The target is a gene transfer agent family protein from Rhodobacterales.

Target sequence: MIDAIKHVAFFGDRERTFALTDAMCAELEALTETGIGAIYLRTVAGAFRGQDVPEVIRLGLIGGGATPQEAARLVDTYARNRPMGEVYPLALDILETRWNGAETAA

Starting nanobody, numbered sequentially along the chain: EVQLVESGGGLVQPGGSLTLSCAASGSTLSIKIMAWYRQAPGKKRELVAGILDNGITDYADSVKGRFTISRDNAKNSVYLQMNSLRAEDTAVYYCAVFENLSPRDRHWGQGTLVTVSS

A model of the two together, with the target as the first chain:
């Protein structure tokens, strides 16, 4: 297993693994009707849509091994309707890890 | 320290065109994203257009089809071609850059005023 796209971070009540796999990128693209490169650009630049942040986190959780039901519950509990400044850095880290790889993210 | 110099702002009539330019200096890392933001009086600063080092672009819906962003990686420069200008485009336009491996370390220019008025 290649860990190059895995991001590990505390989320909610414990450390969790996030990975935007190819399948998760495809789902994100379908949900947003936007290519992954433009999503990355607008997230870095601060022009993301409000739904982008929780959806990146949710799909990252699924790609990191969570069931879809578990990912949805975690995001509903710890990301949705939270101050955007608290949750946005995680979404950016997940995207950055997919873009640059885990070894070069630091 | 990254320093940004914008130019090209001015007064223009509706339907007119302007080209904004921004040159970045002082970066020891390659620049991942170059972007233009604008801020109209009483409004929040908003992204107008951005461009990745590989040429992928994104535009605000309000300018899509009228504005074109481009960059010259050798000169660390970004350009915004603004066509079919409208009164609503009146704002201070800011250049911004994001270095590779430091996506949260945005660097801003001082801004250049664009006024679209009859």
């Amino acid at each position: 297993m290649i860990d190059a796209i895995k991001h590990v971070a505390f989320f909610g009540d414990r450390e969790r693994t996030f990975a935007l796999t190819d399948a998760m990128c495809a789902e994100l693209e379908a949900l947003t009707e936007t290519g992954i490169g433009a999503i990355y650009l607008r997230t870095v630049a601060g022009a993301f849509r409000g739904q982008d942040v929780p959806e990146v986190i949710r799909l990252g959780l699924i790609g990191g091994g969570a069931t879809p039901q578990e990912a949805a519950r975690l995001v509903d509990t710890y990301a949705r309707n939270r101050p955007m400044g608290e949750v946005y850095p995680l979404a950016l880290d997940i995207l950055e890890t997919r873009w640059n790889g885990a070894e070069t993210a630091a | 320290e990254v320093q940004l110099v914008e130019s090209g702002g001015g007064l223009v009539q509706p339907g007119g065109s302007l080209t904004l330019s921004c040159a970045a200096s002082g970066s020891t890392l390659s620049i991942k994203i170059m972007a233009w933001y604008r801020q109209a009086p009483g409004k929040k600063r908003e992204l107008v257009a951005g461009i990745l080092d590989n040429g992928i672009t994104d535009y605000a819906d309000s300018v899509k089809g009228r504005f074109t962003i481009s960059r010259d990686n050798a000169k660390n420069s970004v350009y915004l071609q603004m066509n079919s200008l409208r009164a609503e485009d009146t704002a201070v336009y800011y250049c911004a850059v994001f270095e590779n491996l430091s996506p949260r370390d945005r660097h801003w220019g001082q801004g250049t005023l664009v006024t679209v008025s009859s």

All structures and binding outcomes here are computed predictions, not measurements.

With aspartate in place of the binder's Asn54, alanine in place of Asp58 and threonine in place of Arg106, predicted affinity falls sharply. Asp58 rests against the target's Ala38 and Leu41, while the other two only graze the surface. Shortening it may remove useful packing, but the mutant cannot be placed reliably on the target. The starting design remains the reference, the best so far.

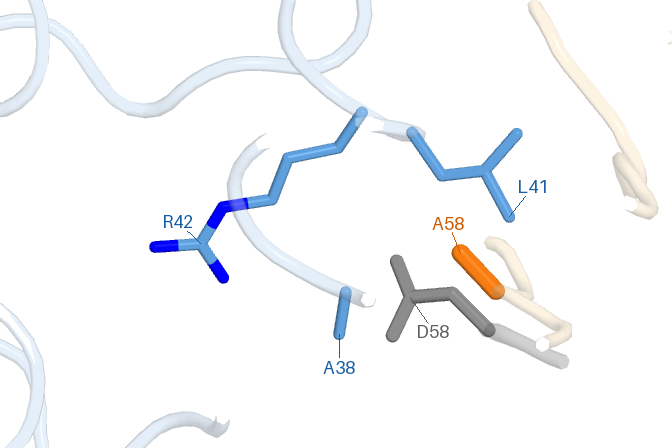
Alanine (new, orange) in place of Asp58 (old, gray), beside the target's Ala38, Leu41 and Arg42 (blue). Here and below, any dashes link polar atoms that lie close in one sampled model; the description keeps to bonds found in a majority of the models.

Carrying aspartate in place of Ile33 and alanine in place of Asp58, the binder is expected to attach less firmly. Ile33, in the CDR1 loop, sits against the target's Leu41 and Val44. No dependable model of the complex emerges, but burying a charge against those hydrophobic side chains would probably be costly.

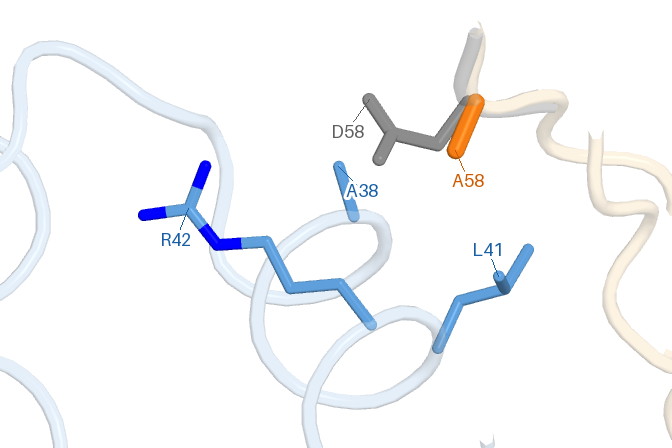
Alanine in place of Asp58, laid onto the earlier pose near target Ala38, Leu41 and Arg42.

The mutant with tyrosine in place of Ile33, methionine in place of Pro103 and asparagine in place of Arg106 shows greatly reduced predicted binding. Ile33 and CDR3's Pro103 both meet the target's Val44. Larger side chains could crowd that spot, and losing proline could loosen the loop, though the new arrangement is uncertain.

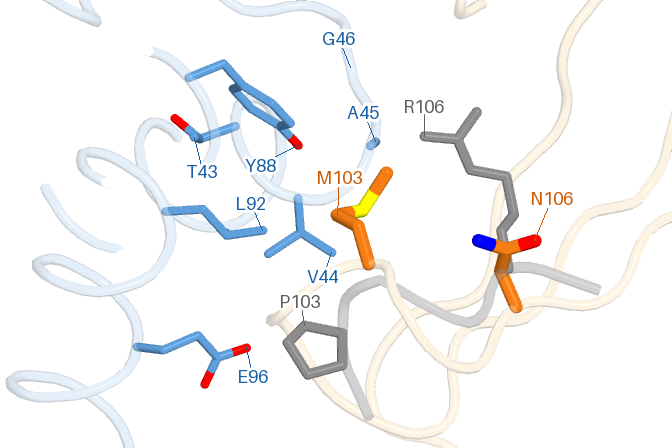
Methionine at 103 and asparagine at 106, overlaid on the earlier pose near target Val44, Ala45 and Leu92.

With histidine in place of Leu52 and glutamate in place of Arg104, the interface is predicted to bind far worse. Leu52, in CDR2, nestles against the target's Tyr40, Leu41 and Trp99, and Arg104 forms a salt bridge with target Asp93. The mutant has no trustworthy pose, and either swap could be responsible: one brings a polar ring to a greasy patch, and the other pairs like charges.

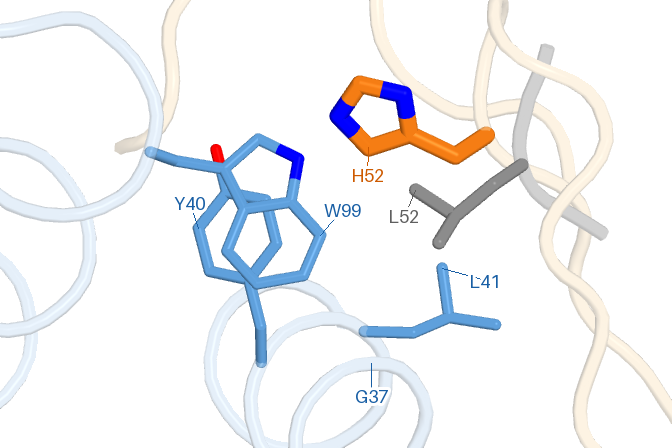
Histidine in place of Leu52, with target Tyr40, Leu41 and Trp99.

The binder takes methionine in place of Leu52 and phenylalanine in place of Leu101, and the predicted outcome is an improvement. Met52 keeps leucine's partners. In CDR3, Leu101 only brushes target Asn100, whereas Phe101 lies against target Tyr40 and Trp99. Elsewhere, Pro103 trades target Glu96 for Leu92, and Arg104 loses its packing and backbone hydrogen bond with target Pro89. The new aromatic contact plausibly outweighs those losses. This mutant becomes the reference.

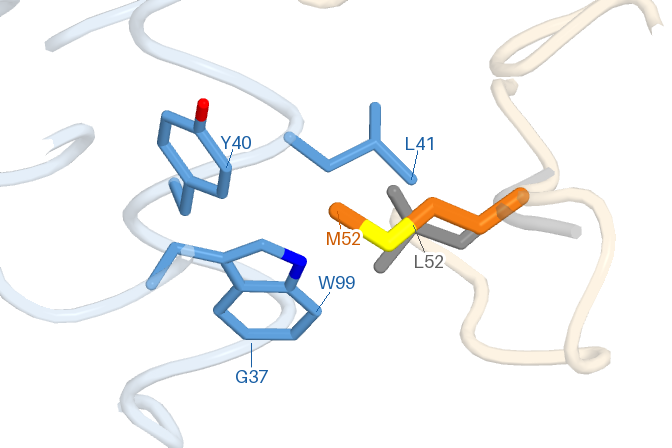
Methionine in place of Leu52, with target Tyr40, Leu41 and Trp99.

With leucine in place of Phe101 and valine in place of Arg106, computed affinity falls. Leucine only skims the target's Tyr40 and Trp99, and valine gives up arginine's faint touch on target Ala45. That supports a role for the ring at 101, although the second swap may contribute.

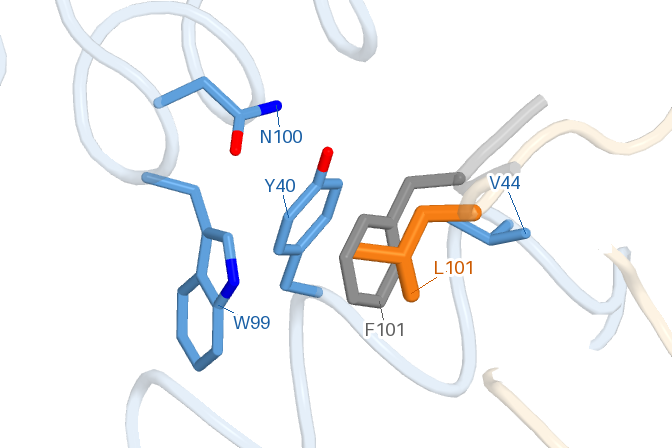
Leucine in place of Phe101, with target Tyr40, Val44 and Trp99.

Carrying glycine in place of Asp58, tyrosine in place of Phe98 and leucine in place of Phe101, the binder is predicted to hold far less firmly. Phe98, in CDR3, covers the target's Val44 and Ala45, a nonpolar spot that may not welcome a hydroxyl. The other swaps trim side chains that pack in the reference. Without a reliable pose, the causes remain guesses.

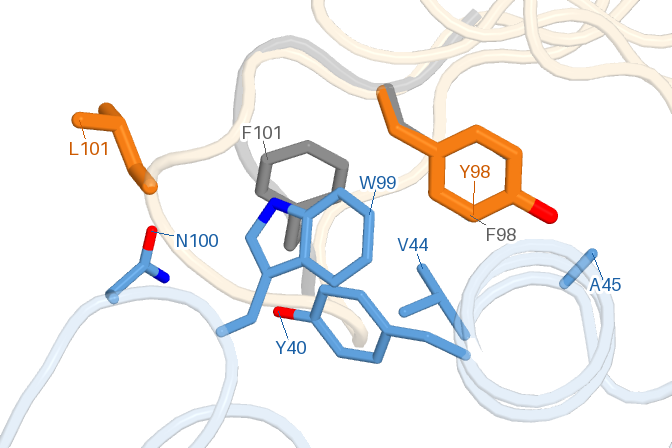
Leucine at 101 and tyrosine at 98, laid onto the earlier pose near target Tyr40, Val44, Ala45 and Trp99.

The mutant with tryptophan in place of both Gly50 and Phe98, plus phenylalanine in place of Pro103, shows much weaker modelled binding. In the reference, CDR2's Gly50 lies just within reach of target Leu41, and the other two already press on target Val44. Three bulkier residues may simply not fit, and no convincing complex forms.

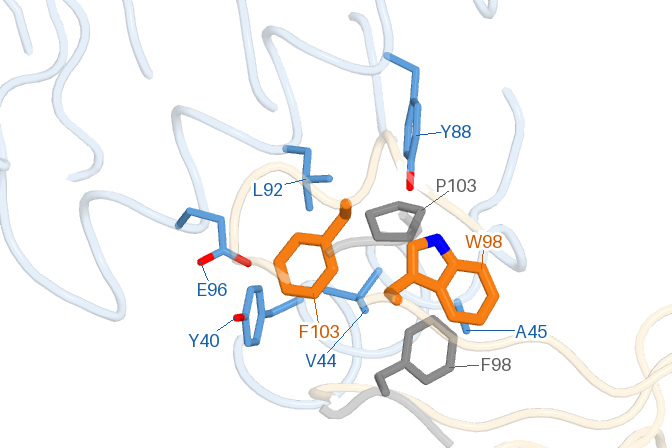
Phenylalanine at 103 and tryptophan at 98, with target Val44, Ala45, Tyr88 and Leu92.

With alanine in place of Gly50, glutamate in place of Asp58 and glycine in place of Arg106, the modelled interface binds far worse. Only Asp58 has substantial contacts to lose, with target Ala38, Leu41 and Arg42, and glutamate keeps its charge. The mutant's placement is unresolved, and the old contacts do not readily explain so large a drop.

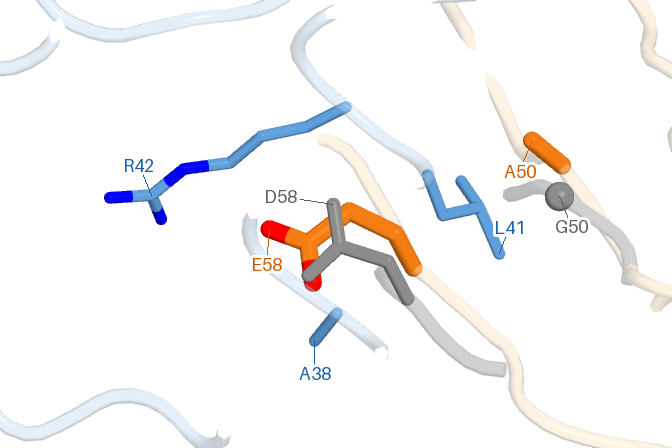
Glutamate at 58 and alanine at 50, with target Ala38, Leu41 and Arg42.

The binder takes asparagine in place of Ile56, valine in place of Ser102 and phenylalanine in place of Pro103, and the predicted outcome is a steep decline. Ile56 leans on target Gly37 and Trp99, while Pro103 fits against target Val44, Tyr88 and Leu92. Added polarity at 56 or bulk at 103 could spoil these contacts, though there is no credible pose to check.

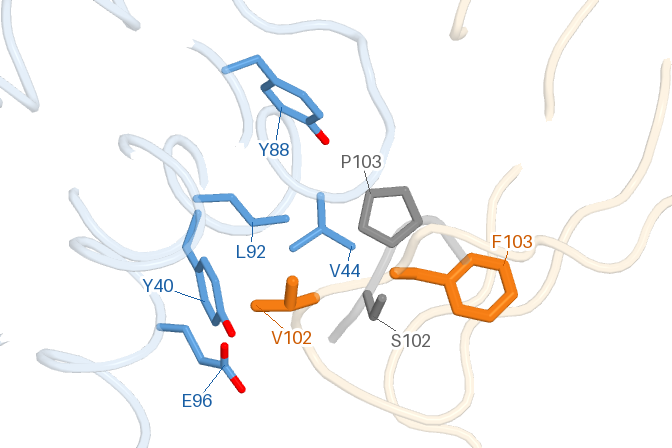
Phenylalanine at 103 and valine at 102, overlaid on the earlier pose near target Val44, Tyr88 and Leu92.

With methionine in place of Gly50, tyrosine in place of Ile51 and tryptophan in place of Asp58, predicted affinity drops a long way. All three original residues lie near the target's Leu41, so enlarging them together may overfill the space between CDR2 and that helix. Where the mutant would sit is unclear.

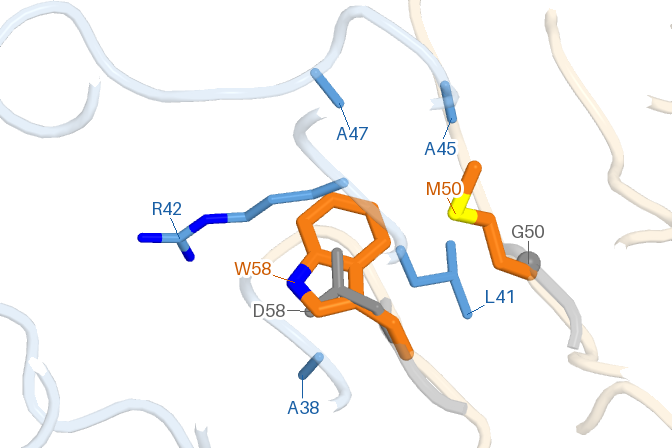
Tryptophan at 58 and methionine at 50, laid onto the earlier pose near target Ala38, Leu41 and Arg42.

Carrying isoleucine in place of Phe98, leucine in place of Phe101 and tyrosine in place of Arg106, the binder is expected to attach far less firmly. CDR3 gives up one ring on target Val44 and Ala45 and another on target Tyr40 and Trp99. Lost packing is a likely cause, though no well-defined complex confirms it.

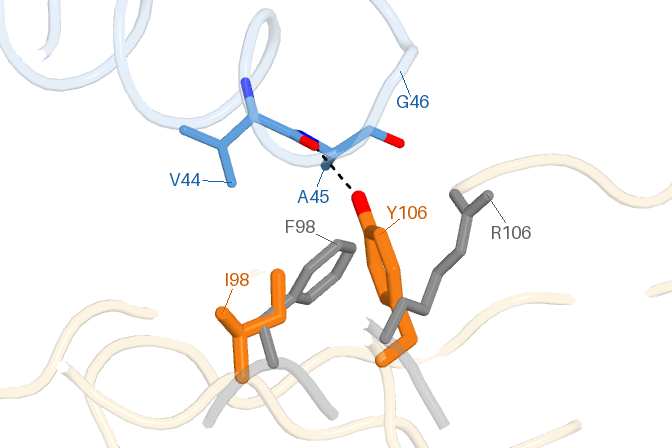
Tyrosine at 106 and isoleucine at 98, with target Val44, Ala45 and Gly46.

The mutant with valine in place of both Asn54 and Ile56, plus aspartate in place of Ser102, shows improved predicted binding. Positions 54 and 102 still only graze the target's Trp99 and Val44, respectively. Val56 stays on target Gly37 but no longer packs against Trp99. These contacts do not explain the gain. All three swaps carry forward into the new reference.

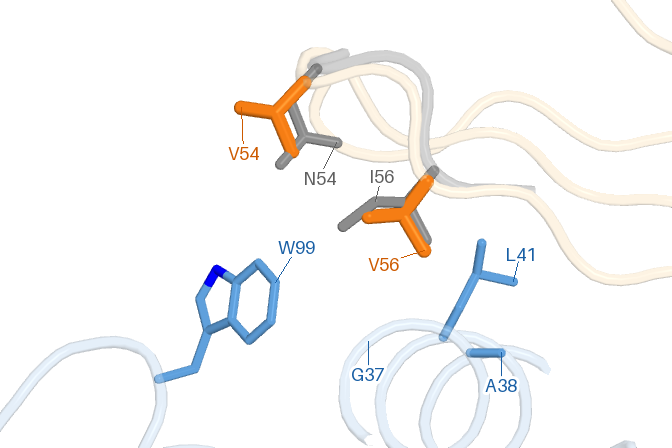
Valines in place of Ile56 and Asn54, with target Gly37, Leu41 and Trp99.

With serine in place of Leu29, tyrosine in place of Asp58 and isoleucine in place of Glu99, the interface is predicted to bind better. Positions 29 and 99 make no lasting target contact before or after. Tyr58 keeps aspartate's partners, target Ala38, Leu41 and Arg42, while Arg106 loses a hydrogen bond to the backbone of target Ala45.

Tyrosine's ring may cover that patch better, although the mutant containing tryptophan here fares badly, and the swaps at 29 and 99 could act indirectly. This mutant becomes the reference.

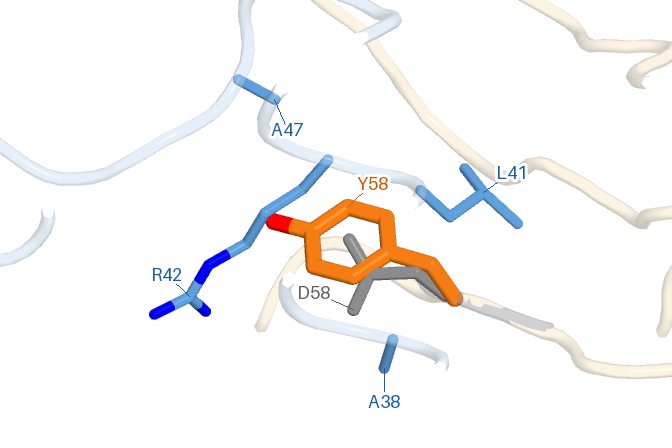
Tyrosine in place of Asp58, with target Ala38, Leu41 and Arg42.

The binder takes tryptophan in place of Phe101 and threonine in place of Asp102, and the computed outcome is a decline. Trp101 still meets target Tyr40 and Trp99, but Thr102 loses the light touch on target Val44. Arg106 regains its hydrogen bond, while Tyr58 slips off target Ala38. Perhaps the larger ring shifts the binder, or the aspartate matters in a way its contacts do not show.

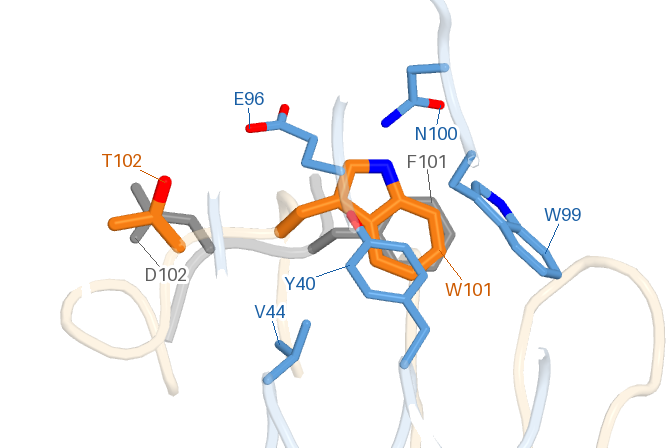
Tryptophan at 101 and threonine at 102, with target Tyr40, Val44 and Trp99.

With tryptophan in place of both Gly50 and Pro103, and phenylalanine in place of Thr57, predicted affinity falls steeply. Gly50 and Thr57 lie close to target Leu41, and Pro103 tucks against target Val44 and Leu92. The mutant finds no convincing position, possibly because large rings at these sites hold the proteins apart.

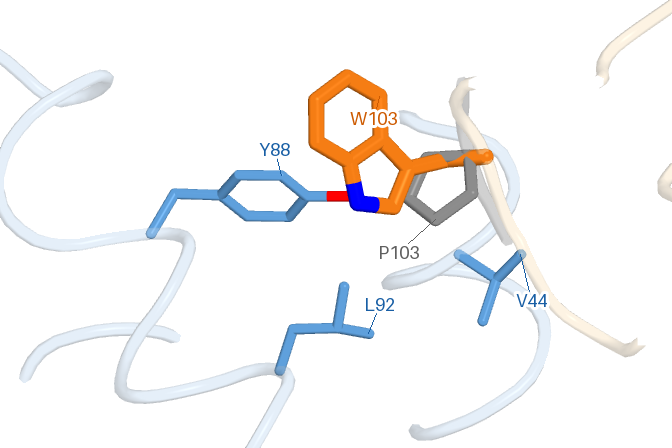
Tryptophan in place of Pro103, overlaid on the earlier pose near target Val44, Tyr88 and Leu92.

The best design overall is the reference carrying Ser29, Met52, Val54, Val56, Tyr58, Ile99, Phe101 and Asp102. It is predicted to bind far better than the starting nanobody, and its interface is modelled with confidence.

Final sequence: EVQLVESGGGLVQPGGSLTLSCAASGSTSSIKIMAWYRQAPGKKRELVAGIMDVGVTYYADSVKGRFTISRDNAKNSVYLQMNSLRAEDTAVYYCAVFINFDPRDRHWGQGTLVTVSS

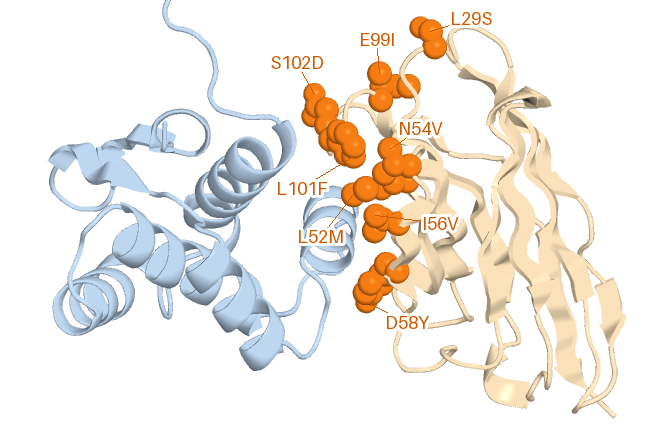
The whole final complex, with the target pale blue, the binder pale orange and the side chains that differ from the start as orange spheres.

The predictions favor a binder that covers the target's helical patch of Tyr40, Leu41, Val44, Ala45 and Trp99 with well-sized hydrophobic side chains. On the binder, that means isoleucine at 33, methionine at 52, phenylalanine at 98 and 101, and a compact proline at 103. Val56 and Tyr58 extend the cover to target Gly37, Ala38 and Arg42. The framework takes part too: Tyr37 hydrogen-bonds to the backbone of target Ala45, Leu47 rests on target Ala45 and Ala47, and Asp61 forms a salt bridge with target Arg49.

The predictions argue against charged or polar residues at binder positions 33 and 52, against enlarging Gly50 or Pro103, and against replacing either phenylalanine, even with a bigger ring. Every mutant that replaces Arg106 also loses ground, despite its slight contacts. Because the swaps always come in groups, these preferences are inferences, but together they favor close nonpolar fit over sheer bulk.